Engineer: The target is a Roadblock/LAMTOR2 domain-containing protein from Wickerhamomyces.

Target sequence: MLHSKNIEDVLVQGLRPVRTTSKSLLAISLITPTGAPLSSHISSQYEGDITTTKLRMFSLLAMNSYINEHGDDQEDGEEGVDDDDDVLAVEVEDYMLYLKRIKGTKFSVVLITEKDYPVGVIRLKMKNLSEAFEELSKFEYVADQ

Starting minibinder: SGAEREEERRMAIKFRIAPKRMKAGELIEVARAQGYEEEADEAQRELEEIIREYRRPGADLEGIEEDLRELVDELEELTQ

Backbone model:
Amino acid sequence: MLHSKNIEDVLVQGLRPVRTTSKSLLAISLITPTGAPLSSHISSQYEGDITTTKLRMFSLLAMNSYINEHGDDQEDGEEGVDDDDDVLAVEVEDYMLYLKRIKGTKFSVVLITEKDYPVGVIRLKMKNLSEAFEELSKFEYVADQ
Amino acid sequence: SGAEREEERRMAIKFRIAPKRMKAGELIEVARAQGYEEEADEAQRELEEIIREYRRPGADLEGIEEDLRELVDELEELTQ
């Protein structure tokens, strides 16, 4: 079974620091259309700050904010759309939450960062994550979601 | 079936490739930030060619993984 470790390895790479900034990435989650996590990773440095419960709540908030911004005109659990630059940003407490729908799937990625994290790096990471997870449409048989 | 097993094997390699592909893209931007513009441009072109080959039907995924490992190693050395 290829599946959960390989997904987690992609999330771990997405959360790795980039040497162009001293700002931190705290946590990452791959979520369903309802905001439920399929897989997540919390940076070991921030496990005291970001609990599994908090990550779940932030992921739900990000998904709800995405739905509110796009309204209920998203029909039938719409797959990710073509707008590769459509990254939702939400400020919560001392963090930023970023959400991107994965193109061609019903899944999304949520990334939790320090405030003032460089947006260009976030866009690069989200683009890479969306591309890495496009193969998830082929894995849907296994995940039964 | 043998076809299903082959498809599963290729998917495993694709997910193994993804972190290296992501790392190469990130290191290219580190190289640019460090002032290695020409080297970053060359690496970007190489990465784009690897990705084009990756997307071909029947691509040699193991060869592509090796090409990515080599590109990442070069970028790590440059940006160290």
């Amino acid at each position: 079974m290829l599946h959960s470790k390989n997904i987690e390895d992609v999330l771990v790479q997405g959360l790795r620091p980039v040497r162009t900034t001293s700002k931190s990435l705290l946590a990452i989650s791959l979520i369903t259309p309802t905001g439920a996590p399929l897989s997540s990773h919390i940076s070991s440095q921030y496990e005291g700050d970001i609990t599994t419960t908090k990550l779940r709540m932030f992921s739900l908030l990000a998904m709800n904010s995405y739905i509110n911004e796009h309204g209920d005109d998203q029909e039938d659990g719409e797959e990710g759309v073509d707008d590769d630059d459509d990254v939702l940003a939400v400020e919560v407490e001392d963090y930023m939450l970023y959400l991107k729908r994965i193109k061609g799937t019903k899944f999304s990625v949520v990334l939790i960062t320090e405030k003032d994290y460089p947006v260009g790096v976030i866009r690069l990471k989200m683009k890479n994550l969306s591309e890495a997870f496009e193969e998830l449409s082929k894995f849907e048989y296994v995940a039964d979601q | 079936s043998g076809a299903e097993r082959e498809e599963e094997r290729r998917m495993a390699i694709k997910f193994r490739i993804a972190p290296k592909r992501m790392k190469a893209g990130e290191l290219i931007e580190v190289a640019r930030a460090q002032g290695y513009e020409e080297e970053a441009d060359e690496a970007q072109r190489e990465l784009e060619e690897i990705i084009r080959e990756y997307r071909r039907p029947g691509a040699d995924l193991e060869g592509i993984e090796e090409d990515l490992r080599e590109l990442v190693d070069e970028l790590e050395e440059l940006t160290q």

Analyst: All structures and binding effects here are predicted, not measured, and could be mistaken.

Engineer: The binder's Lys23, on its first helix, just grazes the target's Gln13. Would swapping the starting design for the K23R variant improve our hit?

Analyst: Yes, a predicted improvement, so it carries forward. Arg23 rests against the target's Gln13 and Arg16, and its broad guanidinium group may offer enough contact to offset repulsion from Arg16 and Arg19. The binder also gains a hydrogen bond from Glu26 to Gln13 and a salt bridge from Glu76 to Arg16.

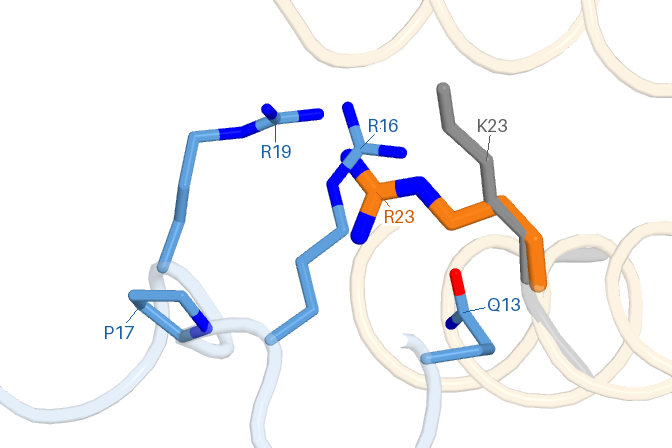
K23R beside the target's Gln13, Arg16 and Arg19, with the old side chain gray, the new one orange and target residues blue. Here and below, any dashes link polar atoms that lie close in one sampled model; the discussion ignores those that don't recur across predictions.

Engineer: On that helix, Pro19 sits against the target's Asp9, Val10 and Gln13, Arg21 brushes its Glu131, and Glu26 bonds to its Gln13 and Lys125. Does P19I+R21A+E26Q weaken the interaction?

Analyst: Yes, it is predicted to weaken greatly, leaving no reliable binding mode. Losing the proline ring or the charge pairing with Lys125 could matter, but the effects can't be separated.

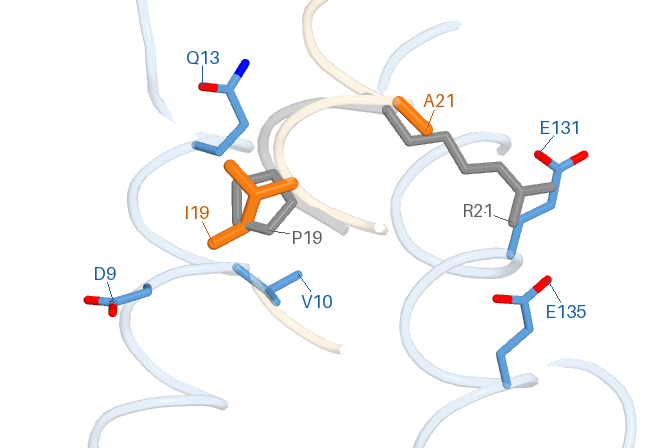
P19I and R21A, overlaid on the earlier pose, near the target's Val10, Gln13 and Glu131.

Engineer: Could you tell me whether R23N, at the arginine lying against the target's Gln13 and Arg16, tends to improve or spoil binding?

Analyst: It is predicted to spoil it badly, and the binder can't be placed with confidence. Asparagine is probably too short to supply arginine's contacts.

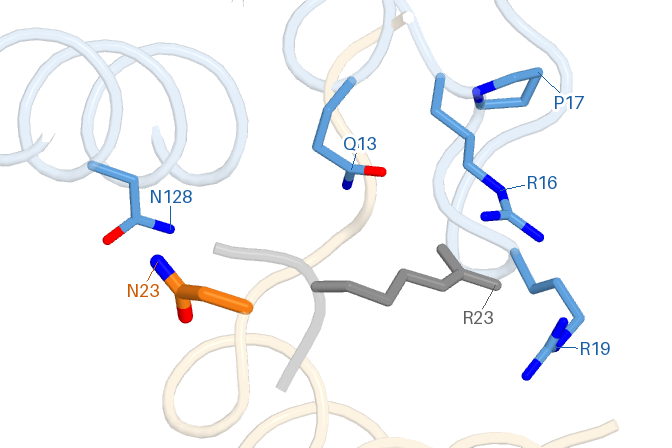
R23N, overlaid on the earlier pose, near the target's Gln13 and Arg16.

Engineer: The binder's Ala18 skims the target's Val10 and Ala132, Arg23 meets its Gln13 and Arg16, and third-helix Glu76 pairs with its Arg16 and Arg19. I'm worried A18F+R23P+E76W might wreck binding. Should I be?

Analyst: Yes, binding is predicted to worsen sharply, with no dependable pose. Crowding at 18, a helix-disrupting proline at 23 and lost salt bridges at 76 are all plausible causes.

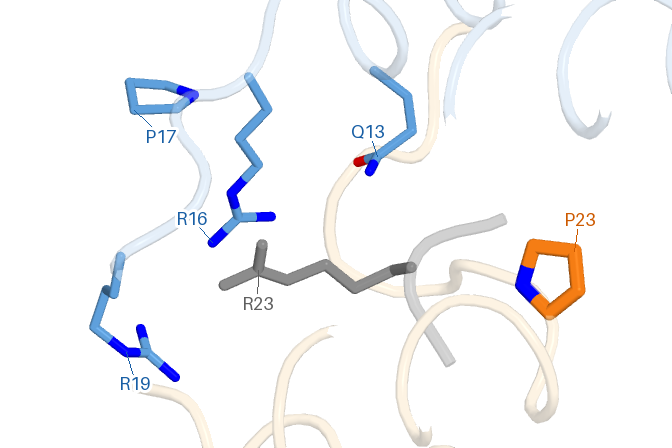
R23P, overlaid on the earlier pose, near the target's Gln13, Arg16 and Arg19.

Engineer: Would P19Q alone, replacing the ring against the target's Asp9, Val10 and Gln13, be a gain or a loss?

Analyst: A large predicted loss, with the binder's placement uncertain. Compact proline may fit this target helix in a way that flexible, polar glutamine cannot.

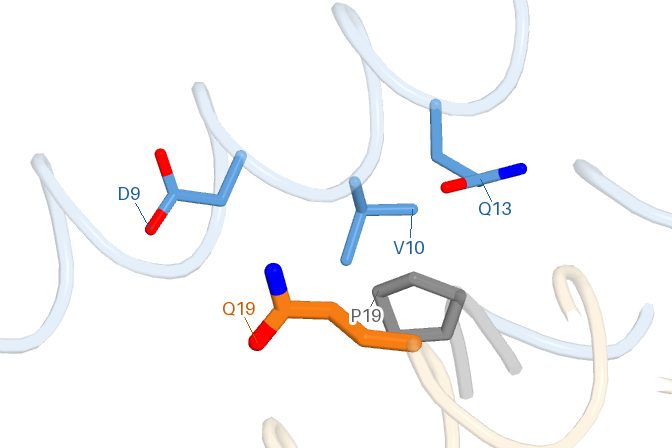
P19Q near the target's Asp9, Val10 and Gln13.

Engineer: The binder's Arg21 brushes the target's Glu131, Glu26 holds its Gln13 and Lys125, and second-helix Tyr54 hydrogen-bonds to its Glu135. Any binding penalty from R21I+E26R+Y54F?

Analyst: Yes, a heavy predicted penalty, and no convincing complex forms. Arg26 would put a positive charge by Lys125, and Phe54 lacks the bonding hydroxyl, but no substitution can be singled out.

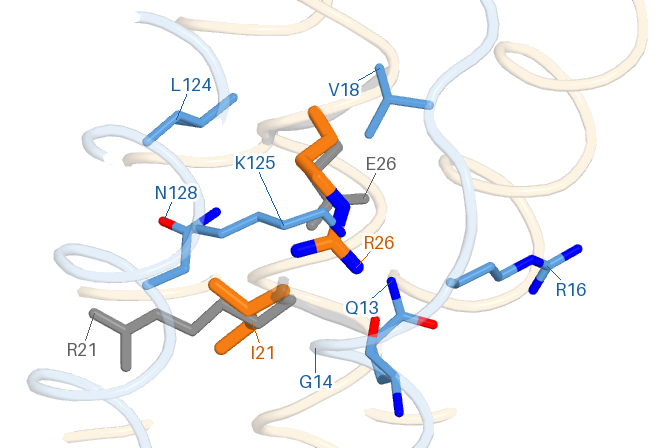
E26R and R21I, overlaid on the earlier pose, with the target's Gln13, Lys125 and Asn128.

Engineer: The binder's Gly25 lightly touches the target's Leu124, while Glu4 and Ala43 make no lasting contact. Would swapping the best design so far for E4R+G25R+A43Y improve our hit?

Analyst: Yes, a predicted improvement, and all three join K23R. Arg25 lies along the target's Asn128, hydrogen-bonds to it and forms a salt bridge with Glu131. The binder's Met22 adds a backbone hydrogen bond with Asn128. Arg4 and Tyr43 stay off the interface, so Arg25 is the likeliest contributor, though this step doesn't isolate it.

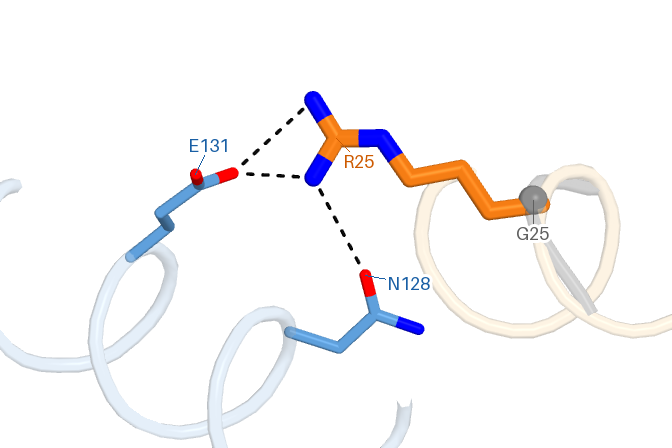
G25R beside the target's Asn128 and Glu131.

Engineer: The binder's Glu26 hydrogen-bonds to the target's Gln13 and both rests on and pairs with its Lys125. Does E26D weaken the interaction?

Analyst: Yes, it weakens it greatly in the prediction. Asp26 keeps the salt bridge but loses the Gln13 bond and the packing, and Met22's backbone bond to the target's Asn128 goes too. Charge alone seems insufficient without glutamate's extra methylene.

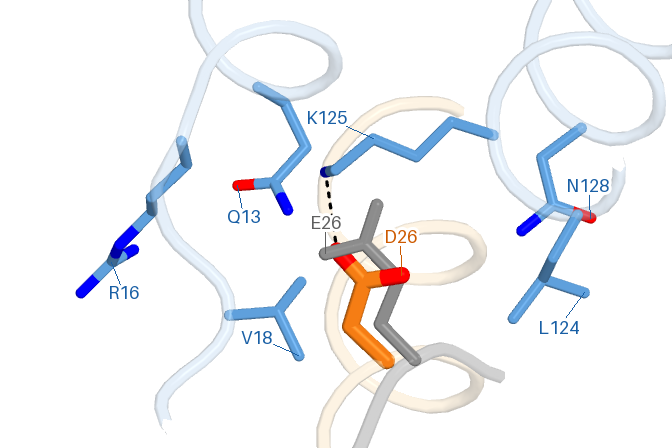
E26D near the target's Gln13, Lys125 and Asn128.

Engineer: The binder's Met22 nestles among the target's Val10, Gln13, Asn128 and Leu129. Does M22K tend to improve or spoil binding?

Analyst: It is expected to spoil it severely, and no trustworthy pose emerges. Lysine has the length but would probably bury a charge against valine and leucine.

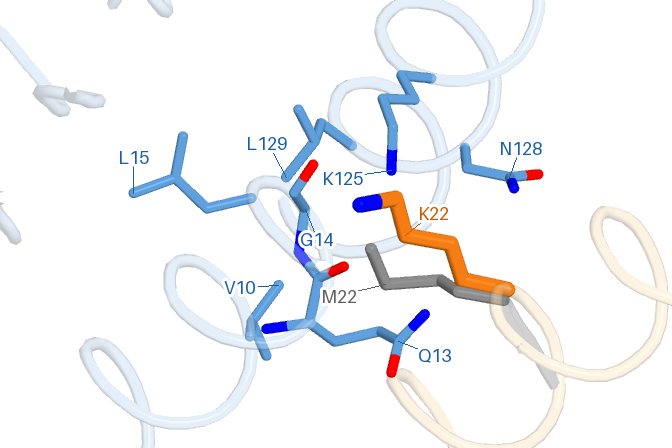
M22K, overlaid on the earlier pose, among the target's Val10, Gln13, Asn128 and Leu129.

Engineer: The binder's Arg4 has no steady partner, Glu26 holds the target's Gln13 and Lys125, and Glu76 pairs with its Arg16. Should I worry that R4W+E26K+E76W might wreck binding?

Analyst: Yes, binding is predicted to become far worse, with no settled pose. Two acids facing positive target residues disappear, and one becomes positive itself. That probably hurts, though each substitution's share is unknown.

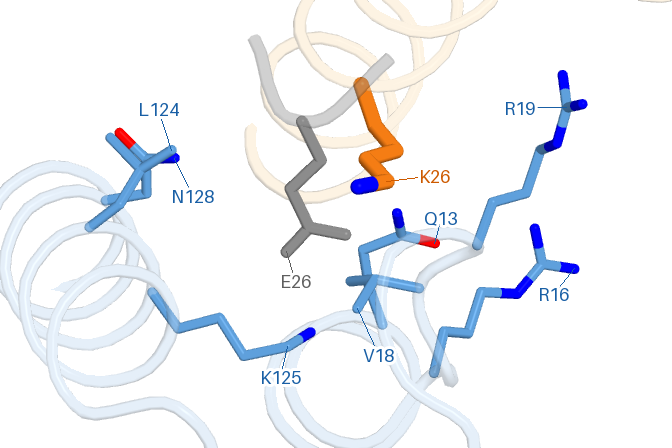
E26K near the target's Gln13, Arg16 and Lys125.

Engineer: First-helix Phe15 touches the target's Leu2, Asn6 and Leu136. Would F15W be a gain or a loss?

Analyst: A predicted gain, and it enters the best design so far. Trp15 gives up Leu2, keeps Asn6 and Leu136, and reaches Ile7, Val10 and Phe133. The larger indole probably fills this mostly hydrophobic space between target helices more completely.

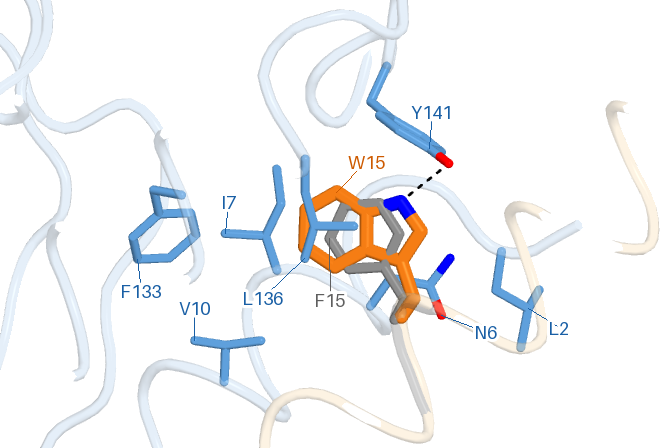
F15W among the target's Asn6, Ile7, Val10, Phe133 and Leu136.

Engineer: The binder's Glu8 has no stable contact, Met22 sits among the target's Val10, Gln13, Asn128 and Leu129, and Glu29 leans on its Leu124. Any penalty from E8D+M22V+E29L?

Analyst: Yes, a large predicted penalty. Asp8 stays uninvolved and Leu29 touches the target's Val18 and Leu124, but Val22 keeps only Gln13. The binder's Trp15 shifts from Val10 toward Glu135, Arg21 and Arg25 each lose a polar bond, and Lys14 nears the target's like-charged Lys138. Valine's short reach is my main suspect, though it isn't tested alone.

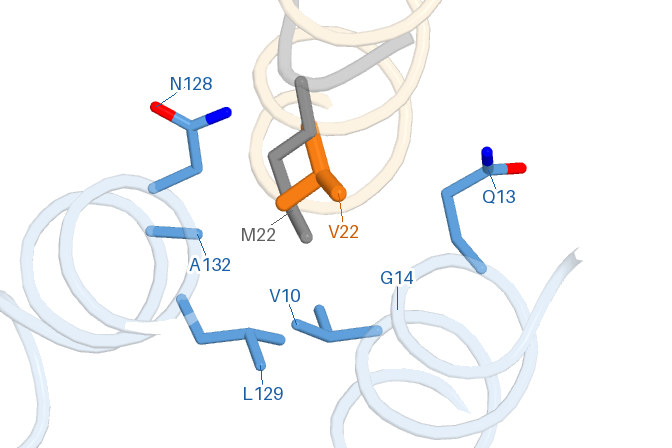
M22V near the target's Val10, Gln13, Asn128 and Leu129.

Engineer: First-helix Met11 rests on the target's Phe139. Would swapping the best design so far for M11I improve our hit?

Analyst: No, it's predicted to be a lateral change, so methionine stays. Ile11 touches the target's Glu135 and Lys138 as well as Phe139. Either aliphatic side chain seems adequate here.

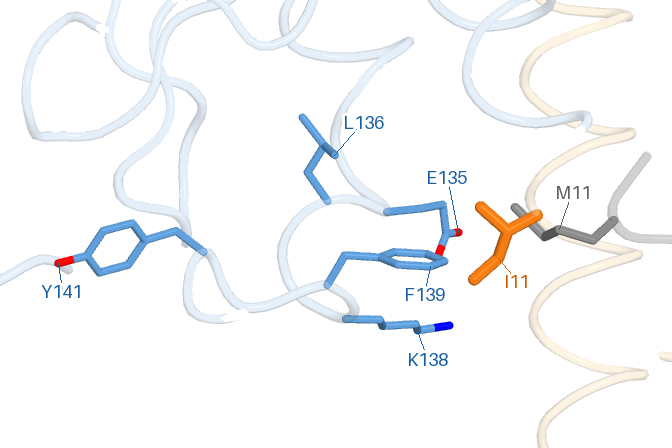
M11I near the target's Glu135, Lys138 and Phe139.

Engineer: Does E8Y, at a first-helix position with no steady target contact, weaken the interaction?

Analyst: No, the modelled interaction is essentially unaffected, and Glu8 stays. Tyr8 only grazes the target's Met1, probably too peripheral a contact to matter.

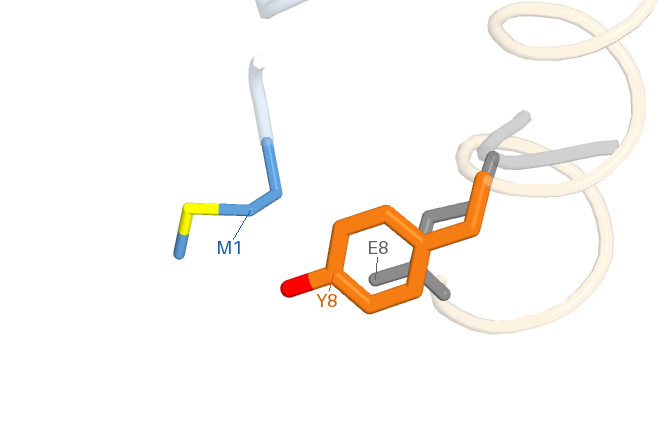
E8Y near the target's Met1.

Engineer: The binder's Arg21 now forms a salt bridge with the target's Glu135. Could you tell me whether R21Y tends to improve or spoil binding?

Analyst: It tends to spoil it, by prediction. Tyr21 merely brushes the target's Glu131, although the binder's Met22 picks up Ala132. A neutral ring apparently can't replace a positive charge beside these glutamates.

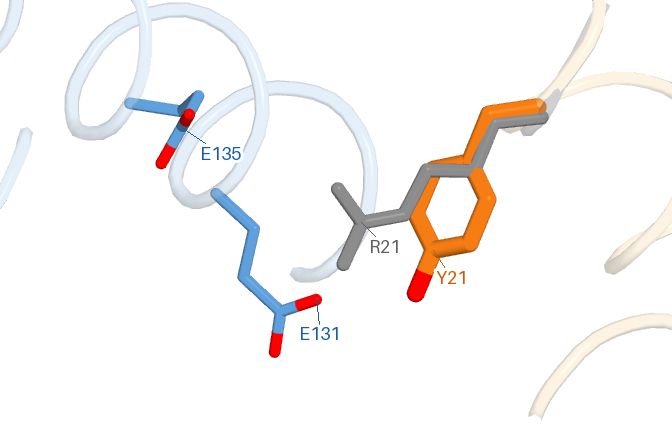
R21Y near the target's Glu131 and Glu135.

Engineer: The binder's Trp15 lies against the target's Asn6, Ile7, Val10, Phe133 and Leu136. I'm worried W15N might wreck binding. Should I be?

Analyst: Yes, binding is predicted to drop steeply. Asn15 keeps only Asn6, now with a hydrogen bond. The binder's Pro19 and Tyr54 lose packing on Val10 and Glu135 respectively, while Met22 gains Ala132. A polar bond seems a poor trade for buried aromatic surface.

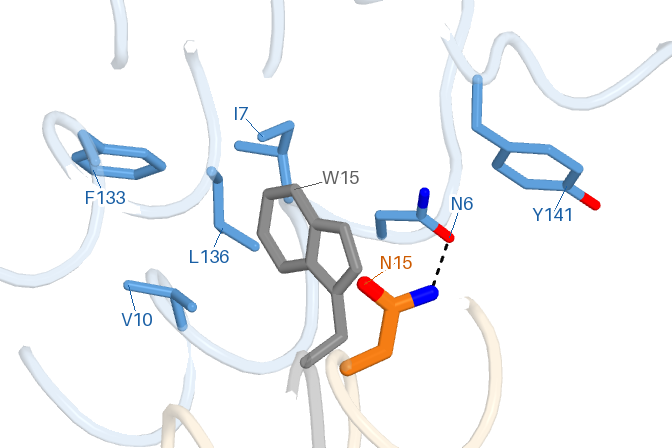
W15N near the target's Asn6, Val10, Phe133 and Leu136.

Engineer: Gln80, at the binder's tail, just reaches the target's Arg19. Would Q80N be a gain or a loss?

Analyst: Neither one, in the prediction, so Gln80 stays. Asn80 makes the same faint contact, suggesting that this end contributes little.

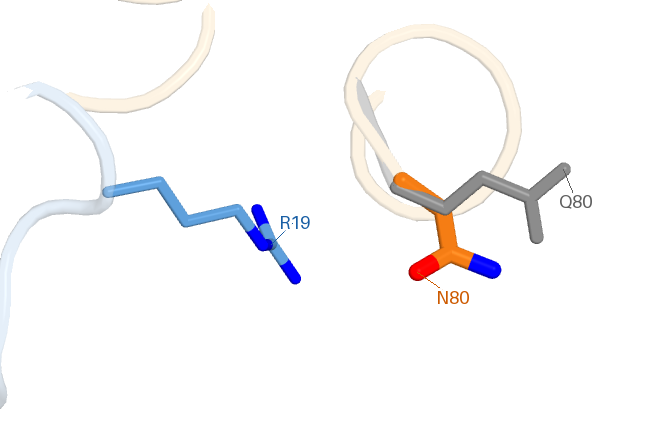
Q80N near the target's Arg19.

Engineer: The binder's Met11 rests on the target's Phe139, Ala18 skims its Val10, Ala132 and Leu136, and Glu26 holds its Gln13 and Lys125. Any penalty from M11F+A18I+E26F?

Analyst: Yes, a severe predicted penalty, with no credible pose. Phe26 can't make glutamate's polar bonds, and Ile18 may crowd the interface, but the cause remains unresolved.

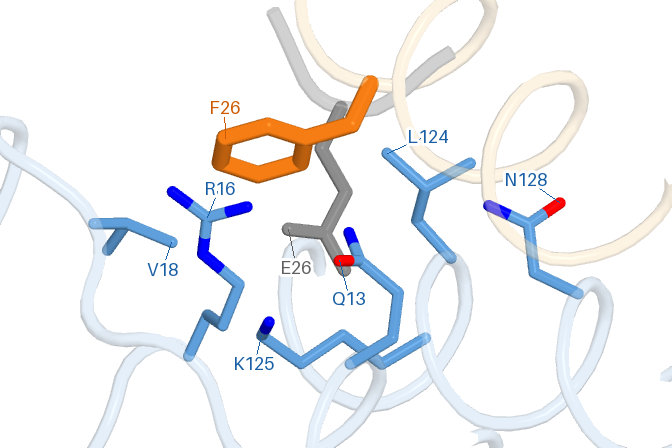
E26F near the target's Gln13, Leu124 and Lys125.

Engineer: Which design comes out best?

Analyst: The one carrying E4R+F15W+K23R+G25R+A43Y. It has a confidently modelled interface and is predicted to bind far better than the start.

Final sequence: SGARREEERRMAIKWRIAPKRMRARELIEVARAQGYEEEADEYQRELEEIIREYRRPGADLEGIEEDLRELVDELEELTQ

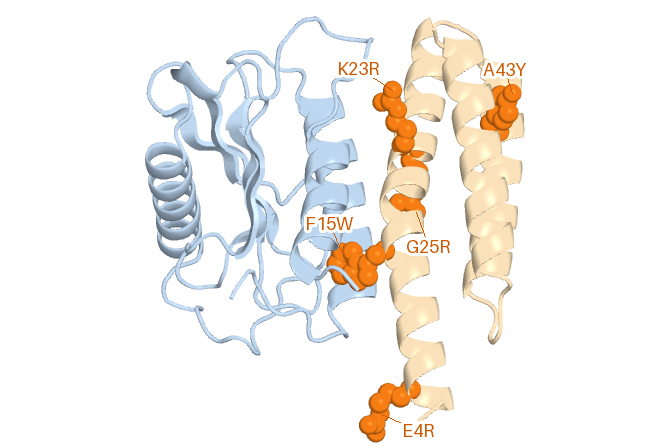
The final complex, with the target pale blue, the binder pale orange and side chains that differ from the start as orange spheres.

Engineer: What does this target want from a binder?

Analyst: The predictions favor one main helix with a hydrophobic center: a large aromatic at binder position 15, best as tryptophan, compact proline at 19 and long, uncharged methionine at 22. Around these, they favor glutamate at 26 to span the target's Gln13 and Lys125, arginine at 23 against its Gln13 and Arg16, and arginines at 21 and 25 facing its Glu135 and Glu131.

The binder's Tyr54 and Glu76 appear to add support, and small Ala18 seems worth keeping, though none of these is changed alone. Positions 8, 11 and 80 look more forgiving. The predictions argue against polar replacements at 15, 19 or 22, shorter side chains at 23 or 26, and removing charges that pair with the target.